The chemical problem at this site was to cover a cluster of aromatic side chains on helices, interspersed with charged groups, while also pairing with a polar loop near the N-terminus. The target was a bacterial putative addiction module antidote protein, and the binder was a 124-residue nanobody. All structures and binding changes here were computed, and none was confirmed by measurement.

Target sequence: MTNNKTWSEYRKSYLSDPEKAKSYLETAFEEFQTDDDRAALMLALRNVAEAQGGISKLAESVDMKRENLYRTLSEKGNPTLETLRDILNGLHLKIRLEPMVETS

Starting nanobody: QVQLVESGGGLVQPGGSLRLSCAASGFTFSKETMNWVRQPPGKGLEWVSAINSDGSDTYYADSVEGRFTIIRDNDKKMVYLQMTSLKTEDTAVYYCARVHIVASREGRASFDPEGQGTQVTVSS

Backbone model:
């Protein structure tokens, strides 16, 4: 039995760093704005939640049932704006907006 | 400013061994996870291995597990890839890199190679 770690374990370790998790989610939101792939965004939020202490811990911090949060962070999840805000607060993240640069 | 210089590639027969080196400068090397990635002929970049900042955790793609060993020396700002039991499918240009993992349904990584890489050719 080897002790080598896999890609999935690398991703989890990478995302446990708050700055790396922030950049990862910034990219996910940016890509969602162009490709409309909500499932990819929800899975990105789940990957960060799992790396930052787990879904159950996040659910407790935002006063949600664990099953509801898990469902929200699945490929079919479509949270309300309020639910998304609460999830981001639970991940200790806040939203900032930047103007788009228009191409000429 | 940031420089990553790969070396140690060459032509080897299947079953052979090589040790790749990467010299780093222009950033705080001891705080960064370092990676080896490779680009096979006519294909995109493929993640190979990673080592965390103090060397306590090492990570490998399934295709190289058990054959390759990643090593770092923070005092010399070097990362190495010891390759053994080389196969023809290991033929590629190898780069060391810092990595940005991007969101996707499959958990893709974005690699920004900053050096020219070093060619490894495994052929009989």
């Amino acid at each position: 039995m080897t002790n080598n770690k896999t890609w999935s374990e690398y991703r989890k370790s990478y995302l446990s760093d708050p700055e790396k998790a922030k950049s990862y989610l910034e990219t996910a939101f940016e890509e969602f704005q162009t490709d409309d792939d909500r499932a990819a965004l929800m899975l990105a939020l789940r990957n960060v939640a799992e790396a930052q202490g787990g879904i159950s811990k996040l659910a407790e911090s935002v006063d949600m049932k664990r099953e509801n949060l898990y469902r929200t962070l699945s490929e079919k999840g479509n949270p309300t704006l309020e639910t998304l805000r609460d999830i981001l607060n639970g991940l200790h993240l806040k939203i900032r907006l930047e103007p788009m640069v228009e191409t000429s | 400013q940031v420089q990553l210089v790969e070396s140690g590639g060459g032509l080897v027969q299947p079953g052979g061994s090589l040790r790749l080196s990467c010299a780093a400068s222009g950033f705080t090397f001891s705080k960064e996870t370092m990676n080896w990635v490779r680009q096979p002929p006519g294909k995109g970049l493929e993640w190979v291995s990673a080592i965390n900042s103090d060397g306590s955790d090492t990570y490998y793609a399934d295709s190289v597990e058990g054959r390759f060993t990643i090593i770092r020396d923070n005092d010399k700002k070097m990362v190495y890839l010891q390759m053994t039991s080389l196969k023809t499918e290991d033929t590629a240009v190898y780069y060391c890199a810092r990595v940005h993992i991007v969101a996707s349904r499959e958990g893709r990584a974005s690699f920004d190679p900053e050096g020219q890489g070093t060619q490894v050719t495994v052929s009989s």

Numbering runs sequentially along each chain, without an antibody scheme. Every substitution was in the binder, and each variant was built from and compared with the baseline, meaning the best design up to that point.

N35F replaced an asparagine that hydrogen-bonded to target Y10. It was predicted to be unfavorable for binding. No reliable pose emerged, but phenylalanine cannot make that hydrogen bond, and its ring may have crowded the tyrosine.

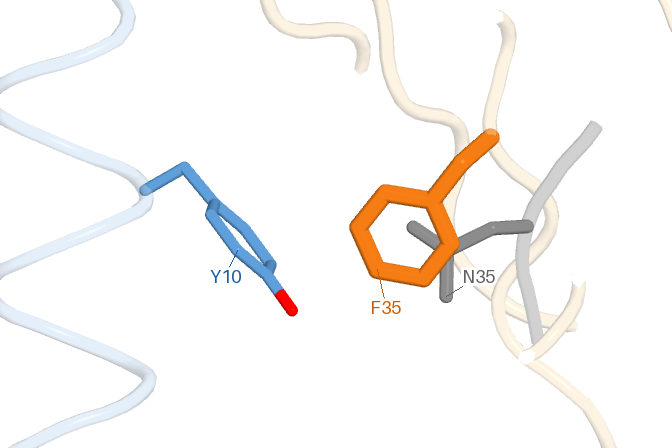
N35F beside target Y10, with the old side chain in gray, the new one in orange and target residues in blue. Each close-up shows one of several predicted models, with close polar atoms joined by dashes; the description keeps to bonds found in a majority of the models.

R105Y changed an arginine that formed a salt bridge with target D37 and lay against A40. Its effect, relative to the baseline, was to reduce predicted binding. The tyrosine could not be placed with confidence. Losing a positive charge near an acidic residue was one possible cause.

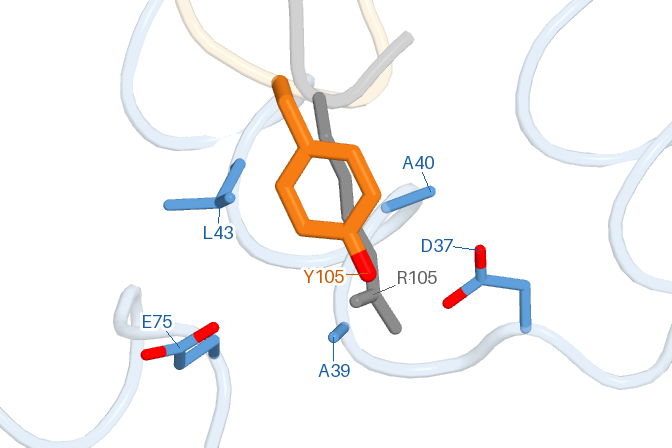
R105Y with target D37, A39, A40, L43 and E75.

I101P altered an isoleucine nestled among target W7, Y10, R11, Y14 and Y24, with a hydrogen bond from its backbone to Y14. Once proline was introduced, the modelled interaction weakened. The resulting pose was uncertain, though proline has less reach, lacks a backbone NH and restricts the chain, any of which could have spoiled the fit.

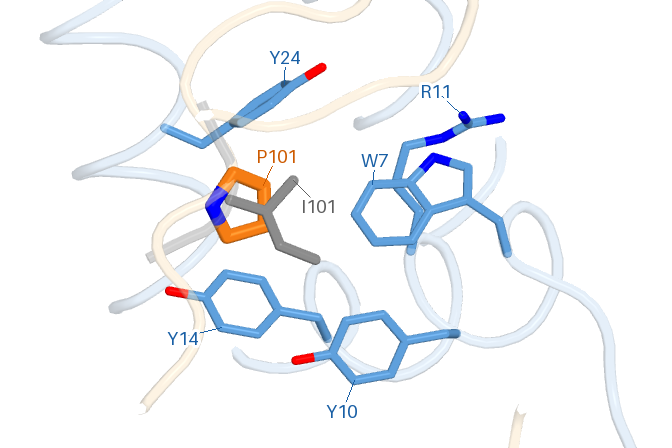
I101P among target W7, Y10, R11, Y14 and Y24.

I101F put an aromatic ring in place of the same isoleucine, within that largely aromatic cluster. The computed verdict was that it destabilized binding. There was no dependable structure to inspect, but the result suggested that hydrophobicity was not enough without the right size and shape.

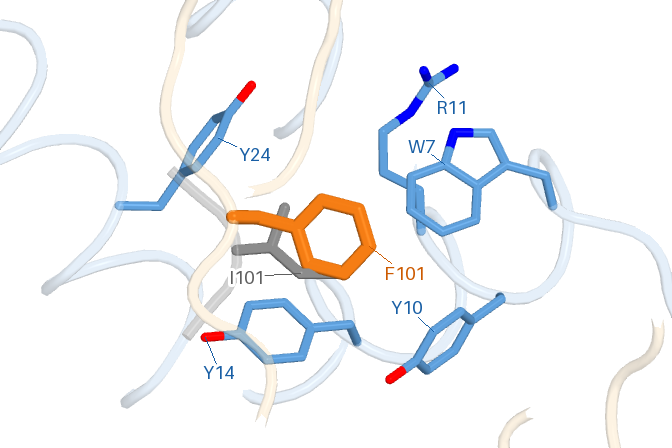
I101F among target W7, Y10, R11, Y14 and Y24.

D57Y exchanged the aspartate that formed a salt bridge with target K5. When it was evaluated for binding, the prediction was unfavorable. Its new contacts remained unresolved. The likeliest cost was the lost charge pair, which a neutral tyrosine could not replace.

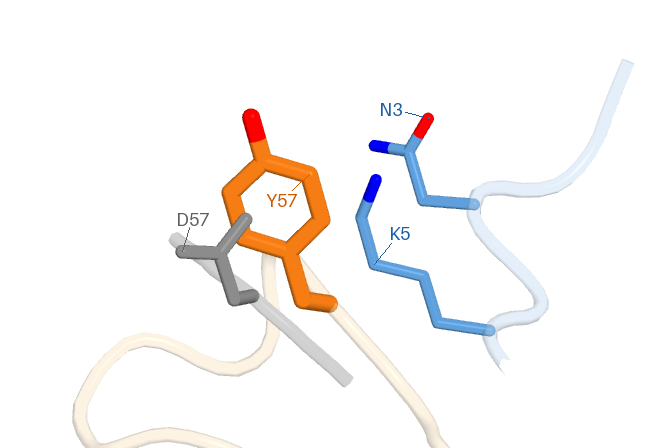
D57Y near target N3 and K5.

A103P changed an alanine in the binder's CDR3 loop that rested against target Y24 and A28. The model returned improved binding, and A103P joined the baseline. Proline kept both contacts and added target T27, which binder V102 stopped touching. Its compact ring probably covered the helix surface better, and may also have steadied the loop.

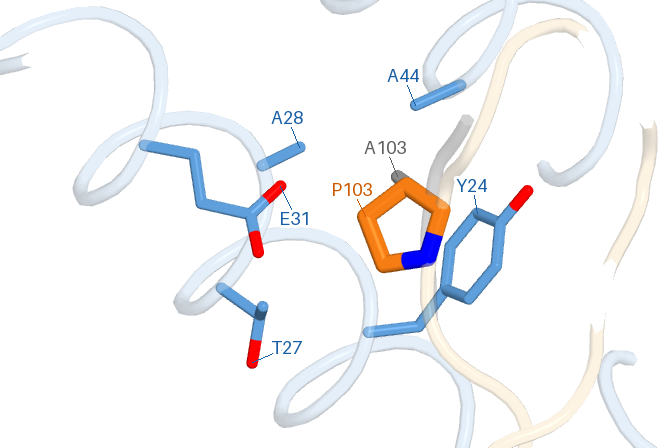
A103P with target Y24, T27, A28, E31 and A44.

A50V enlarged an alanine sitting directly against target Y10. It was predicted to be strongly unfavorable for binding. Valine still touched Y10, but binder N35 lost its hydrogen bond and packing with that residue, and binder W47 lost contact with it too. The added methyl groups seemed to wedge the tyrosine away from its other partners.

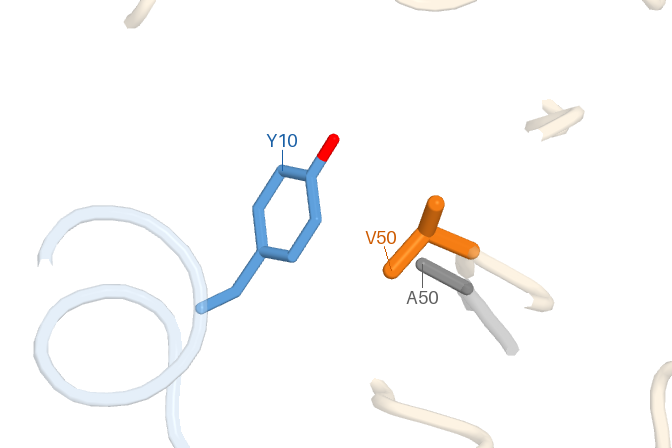
A50V beside target Y10.

I101Y replaced the isoleucine that, in this baseline, contacted target W7, Y10, R11 and Y14 and kept its backbone hydrogen bond to Y14. The effect was a sharp reduction in predicted binding. No trustworthy pose was found. As with phenylalanine, the ring may have been too bulky, and burying a hydroxyl could have added a penalty.

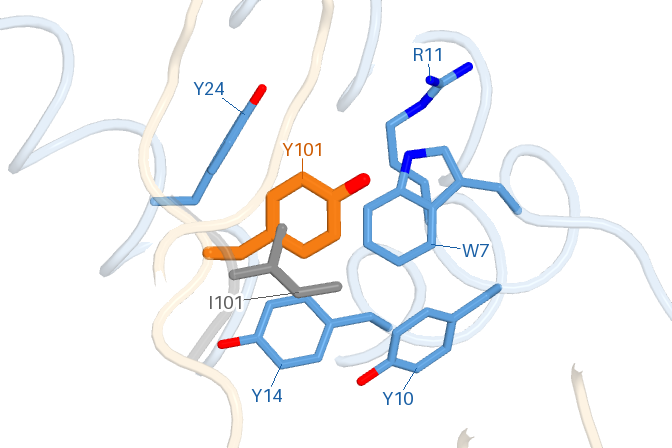
I101Y among target W7, Y10, R11, Y14 and Y24.

T58N changed a threonine whose backbone hydrogen-bonded to the backbone of target K5. With asparagine in place, the modelled interaction persisted about as before, and the substitution was not carried forward. The hydrogen bond survived, and binder D57 gained packing against K5. The tolerance made sense for a contact made through main-chain atoms, which both residues share.

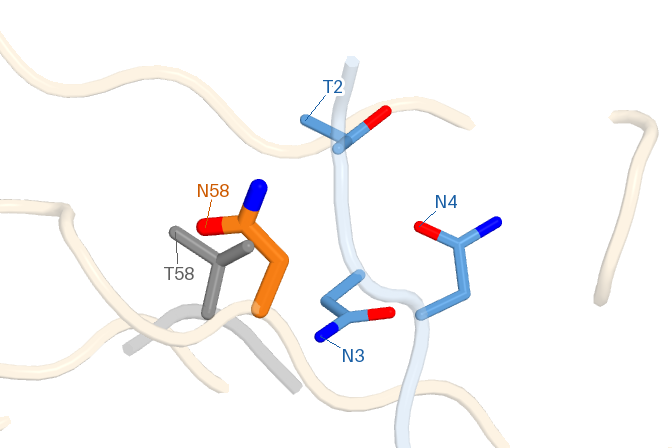
T58N near target T2, N3 and N4.

Y59E removed a tyrosine that lay across target K5, E9 and Y10 and hydrogen-bonded to S13. The computed verdict was strong destabilization of binding. The variant had no well-defined pose. Glutamate presumably gave up the broad ring surface while bringing a negative charge close to target E9.

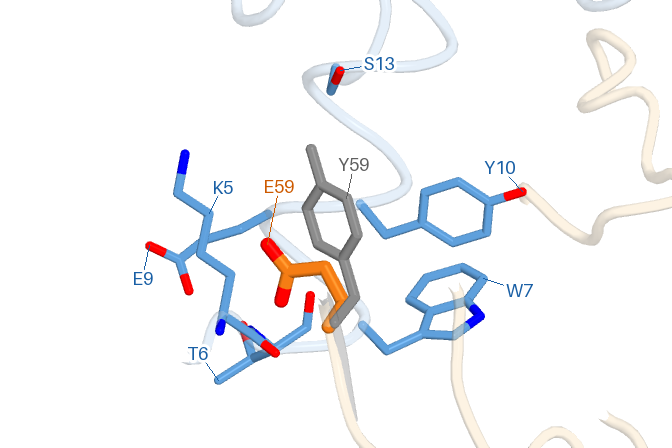
Y59E laid onto the earlier design's pose, with target K5, E9, Y10 and S13 among the residues shown.

Y59R offered the same target residues a positive side chain in place of the tyrosine. On evaluation, the predicted effect on binding was strongly unfavorable. The geometry was again uncertain. Since both charges fared badly, the shared loss of aromatic packing was a better explanation than charge repulsion alone.

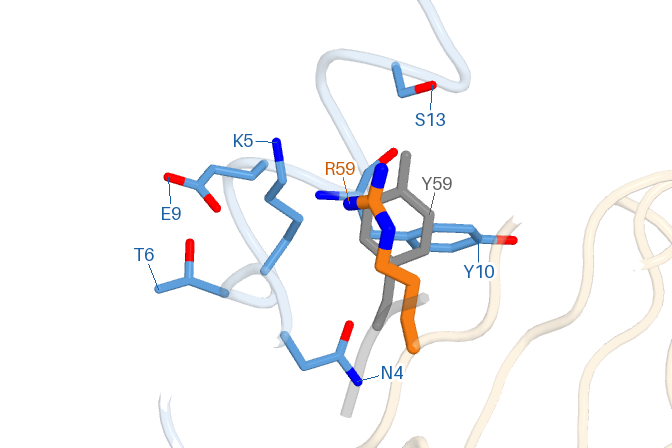
Y59R with target N4, K5, T6, E9, Y10 and S13.

P103L swapped the proline resting on target Y24, T27 and A28 for a longer, more flexible side chain. The model indicated impaired binding. The pose shifted, leaving leucine against target R11, Y14, L15 and Y24. Binder T33 moved from target Y10 to Y14, and binder V102 and E106 picked up W7. Meanwhile, binder D57 lost its salt bridge with K5 and Y59 lost contact with E9. Leucine apparently found room only at the expense of interactions elsewhere.

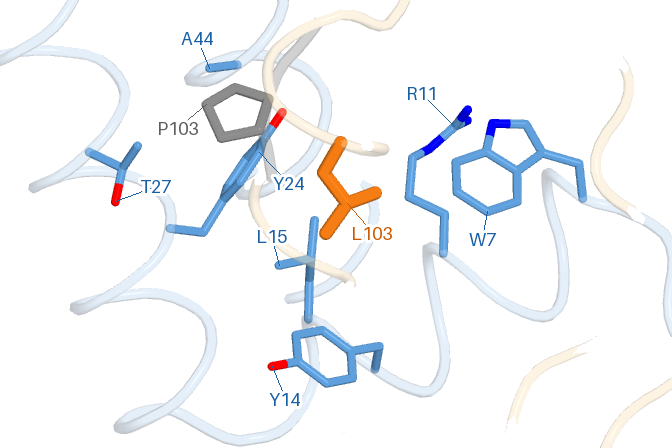
P103L with target W7, R11, Y14, L15, Y24, T27 and A44.

P103Y placed a tyrosine where the proline had met target Y24, T27 and A28. It was predicted to be highly unfavorable for binding. The ring kept T27 and A28 and reached E31 and A40, but left Y24, while binder N35 lost its packing on target Y10. Together with the leucine result, this suggested a spot suited to a compact residue.

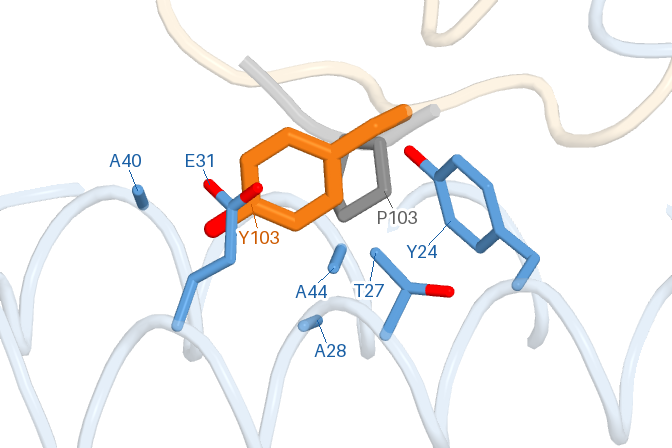
P103Y with target Y24, T27, A28, E31, A40 and A44.

V102A trimmed a valine that only grazed target Y24. Relative to the baseline, it reduced predicted binding. Alanine made the same marginal contact, so the contacts did not explain the loss.

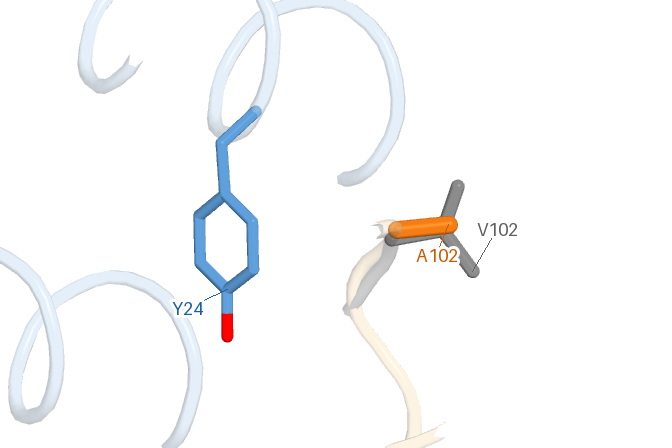
V102A near target Y24.

V102T replaced that valine, at the edge of target Y24, with a polar residue of similar shape. Once it was introduced, the modelled interaction stayed essentially unchanged, and the baseline kept valine. Threonine also just brushed Y24. Valine and threonine both branch at the beta carbon and alanine does not, so branching may have helped shape the loop.

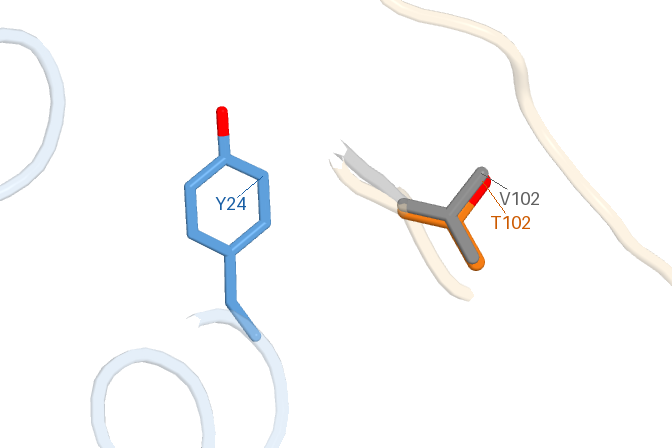
V102T near target Y24.

H100K changed a histidine in only glancing contact with target Y14. The computed verdict was that it stabilized binding, and the baseline became A103P+H100K. Lysine lightly touched target Y14 and S23, too little to account for the gain. Its flexibility or positive charge might have helped, but no salt bridge appeared.

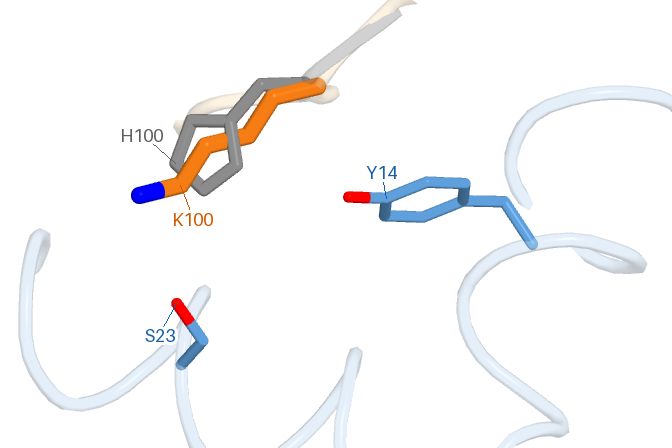
H100K near target Y14 and S23.

S104G removed the side chain of a serine that had no consistent contact with the target. When evaluated, it was predicted to be strongly favorable for binding, and it was kept. Glycine itself only skimmed target R11, but contacts changed elsewhere. Binder D57 gained packing on target K5, V102 on T27 and P103 on A44. Binder R105 lost its salt bridge to target D37, and target W7 lost both its hydrogen bond with the binder's G107 backbone and its contact with A109. Glycine allows backbone angles that other residues disfavor, so it probably let the loop settle differently against the helices.

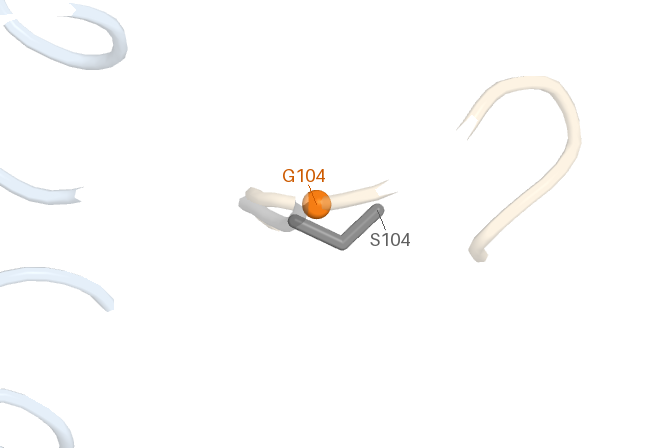
S104G, with no target residue close enough to be drawn.

The best design overall was H100K+A103P+S104G. It was predicted to bind far better than the starting nanobody, and its interface was modelled with confidence.

Final sequence: QVQLVESGGGLVQPGGSLRLSCAASGFTFSKETMNWVRQPPGKGLEWVSAINSDGSDTYYADSVEGRFTIIRDNDKKMVYLQMTSLKTEDTAVYYCARVKIVPGREGRASFDPEGQGTQVTVSS

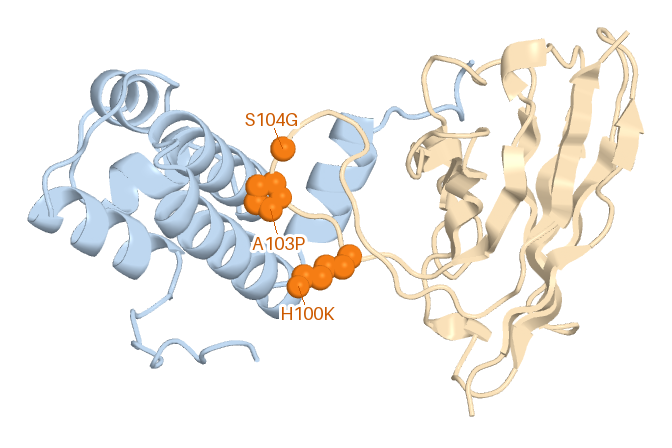
The whole final complex, with the target in pale blue, the binder in pale orange and the side chains that differ from the start as orange spheres.

Taken together, the predictions favored a close fit around the target's aromatic residues. Target Y10 was surrounded by binder T33, N35, W47, A50, Y59 and I101, with I101 also reaching W7, R11 and Y14. The preferred side chains were a small hydrogen-bonding one at 35, a very small one at 50, an aromatic one at 59 and a branched aliphatic one at 101. Along the target's N-terminal loop, the models favored an acidic residue at binder position 57 opposite K5, alongside backbone hydrogen bonds from binder T58 and Y60.

In CDR3, the predictions favored lysine at 100, a beta-branched residue at 102, proline at 103 against target Y24, T27, A28 and A44, and glycine at 104. Arginine was preferred to tyrosine at 105 in the starting design, although the final model did without its salt bridge and had one between binder R108 and target E31. The changes to avoid, by these predictions, were extra bulk at 35, 50 or 103, an aromatic ring or proline at 101, alanine at 102, a charged residue at 59 and loss of the acid at 57.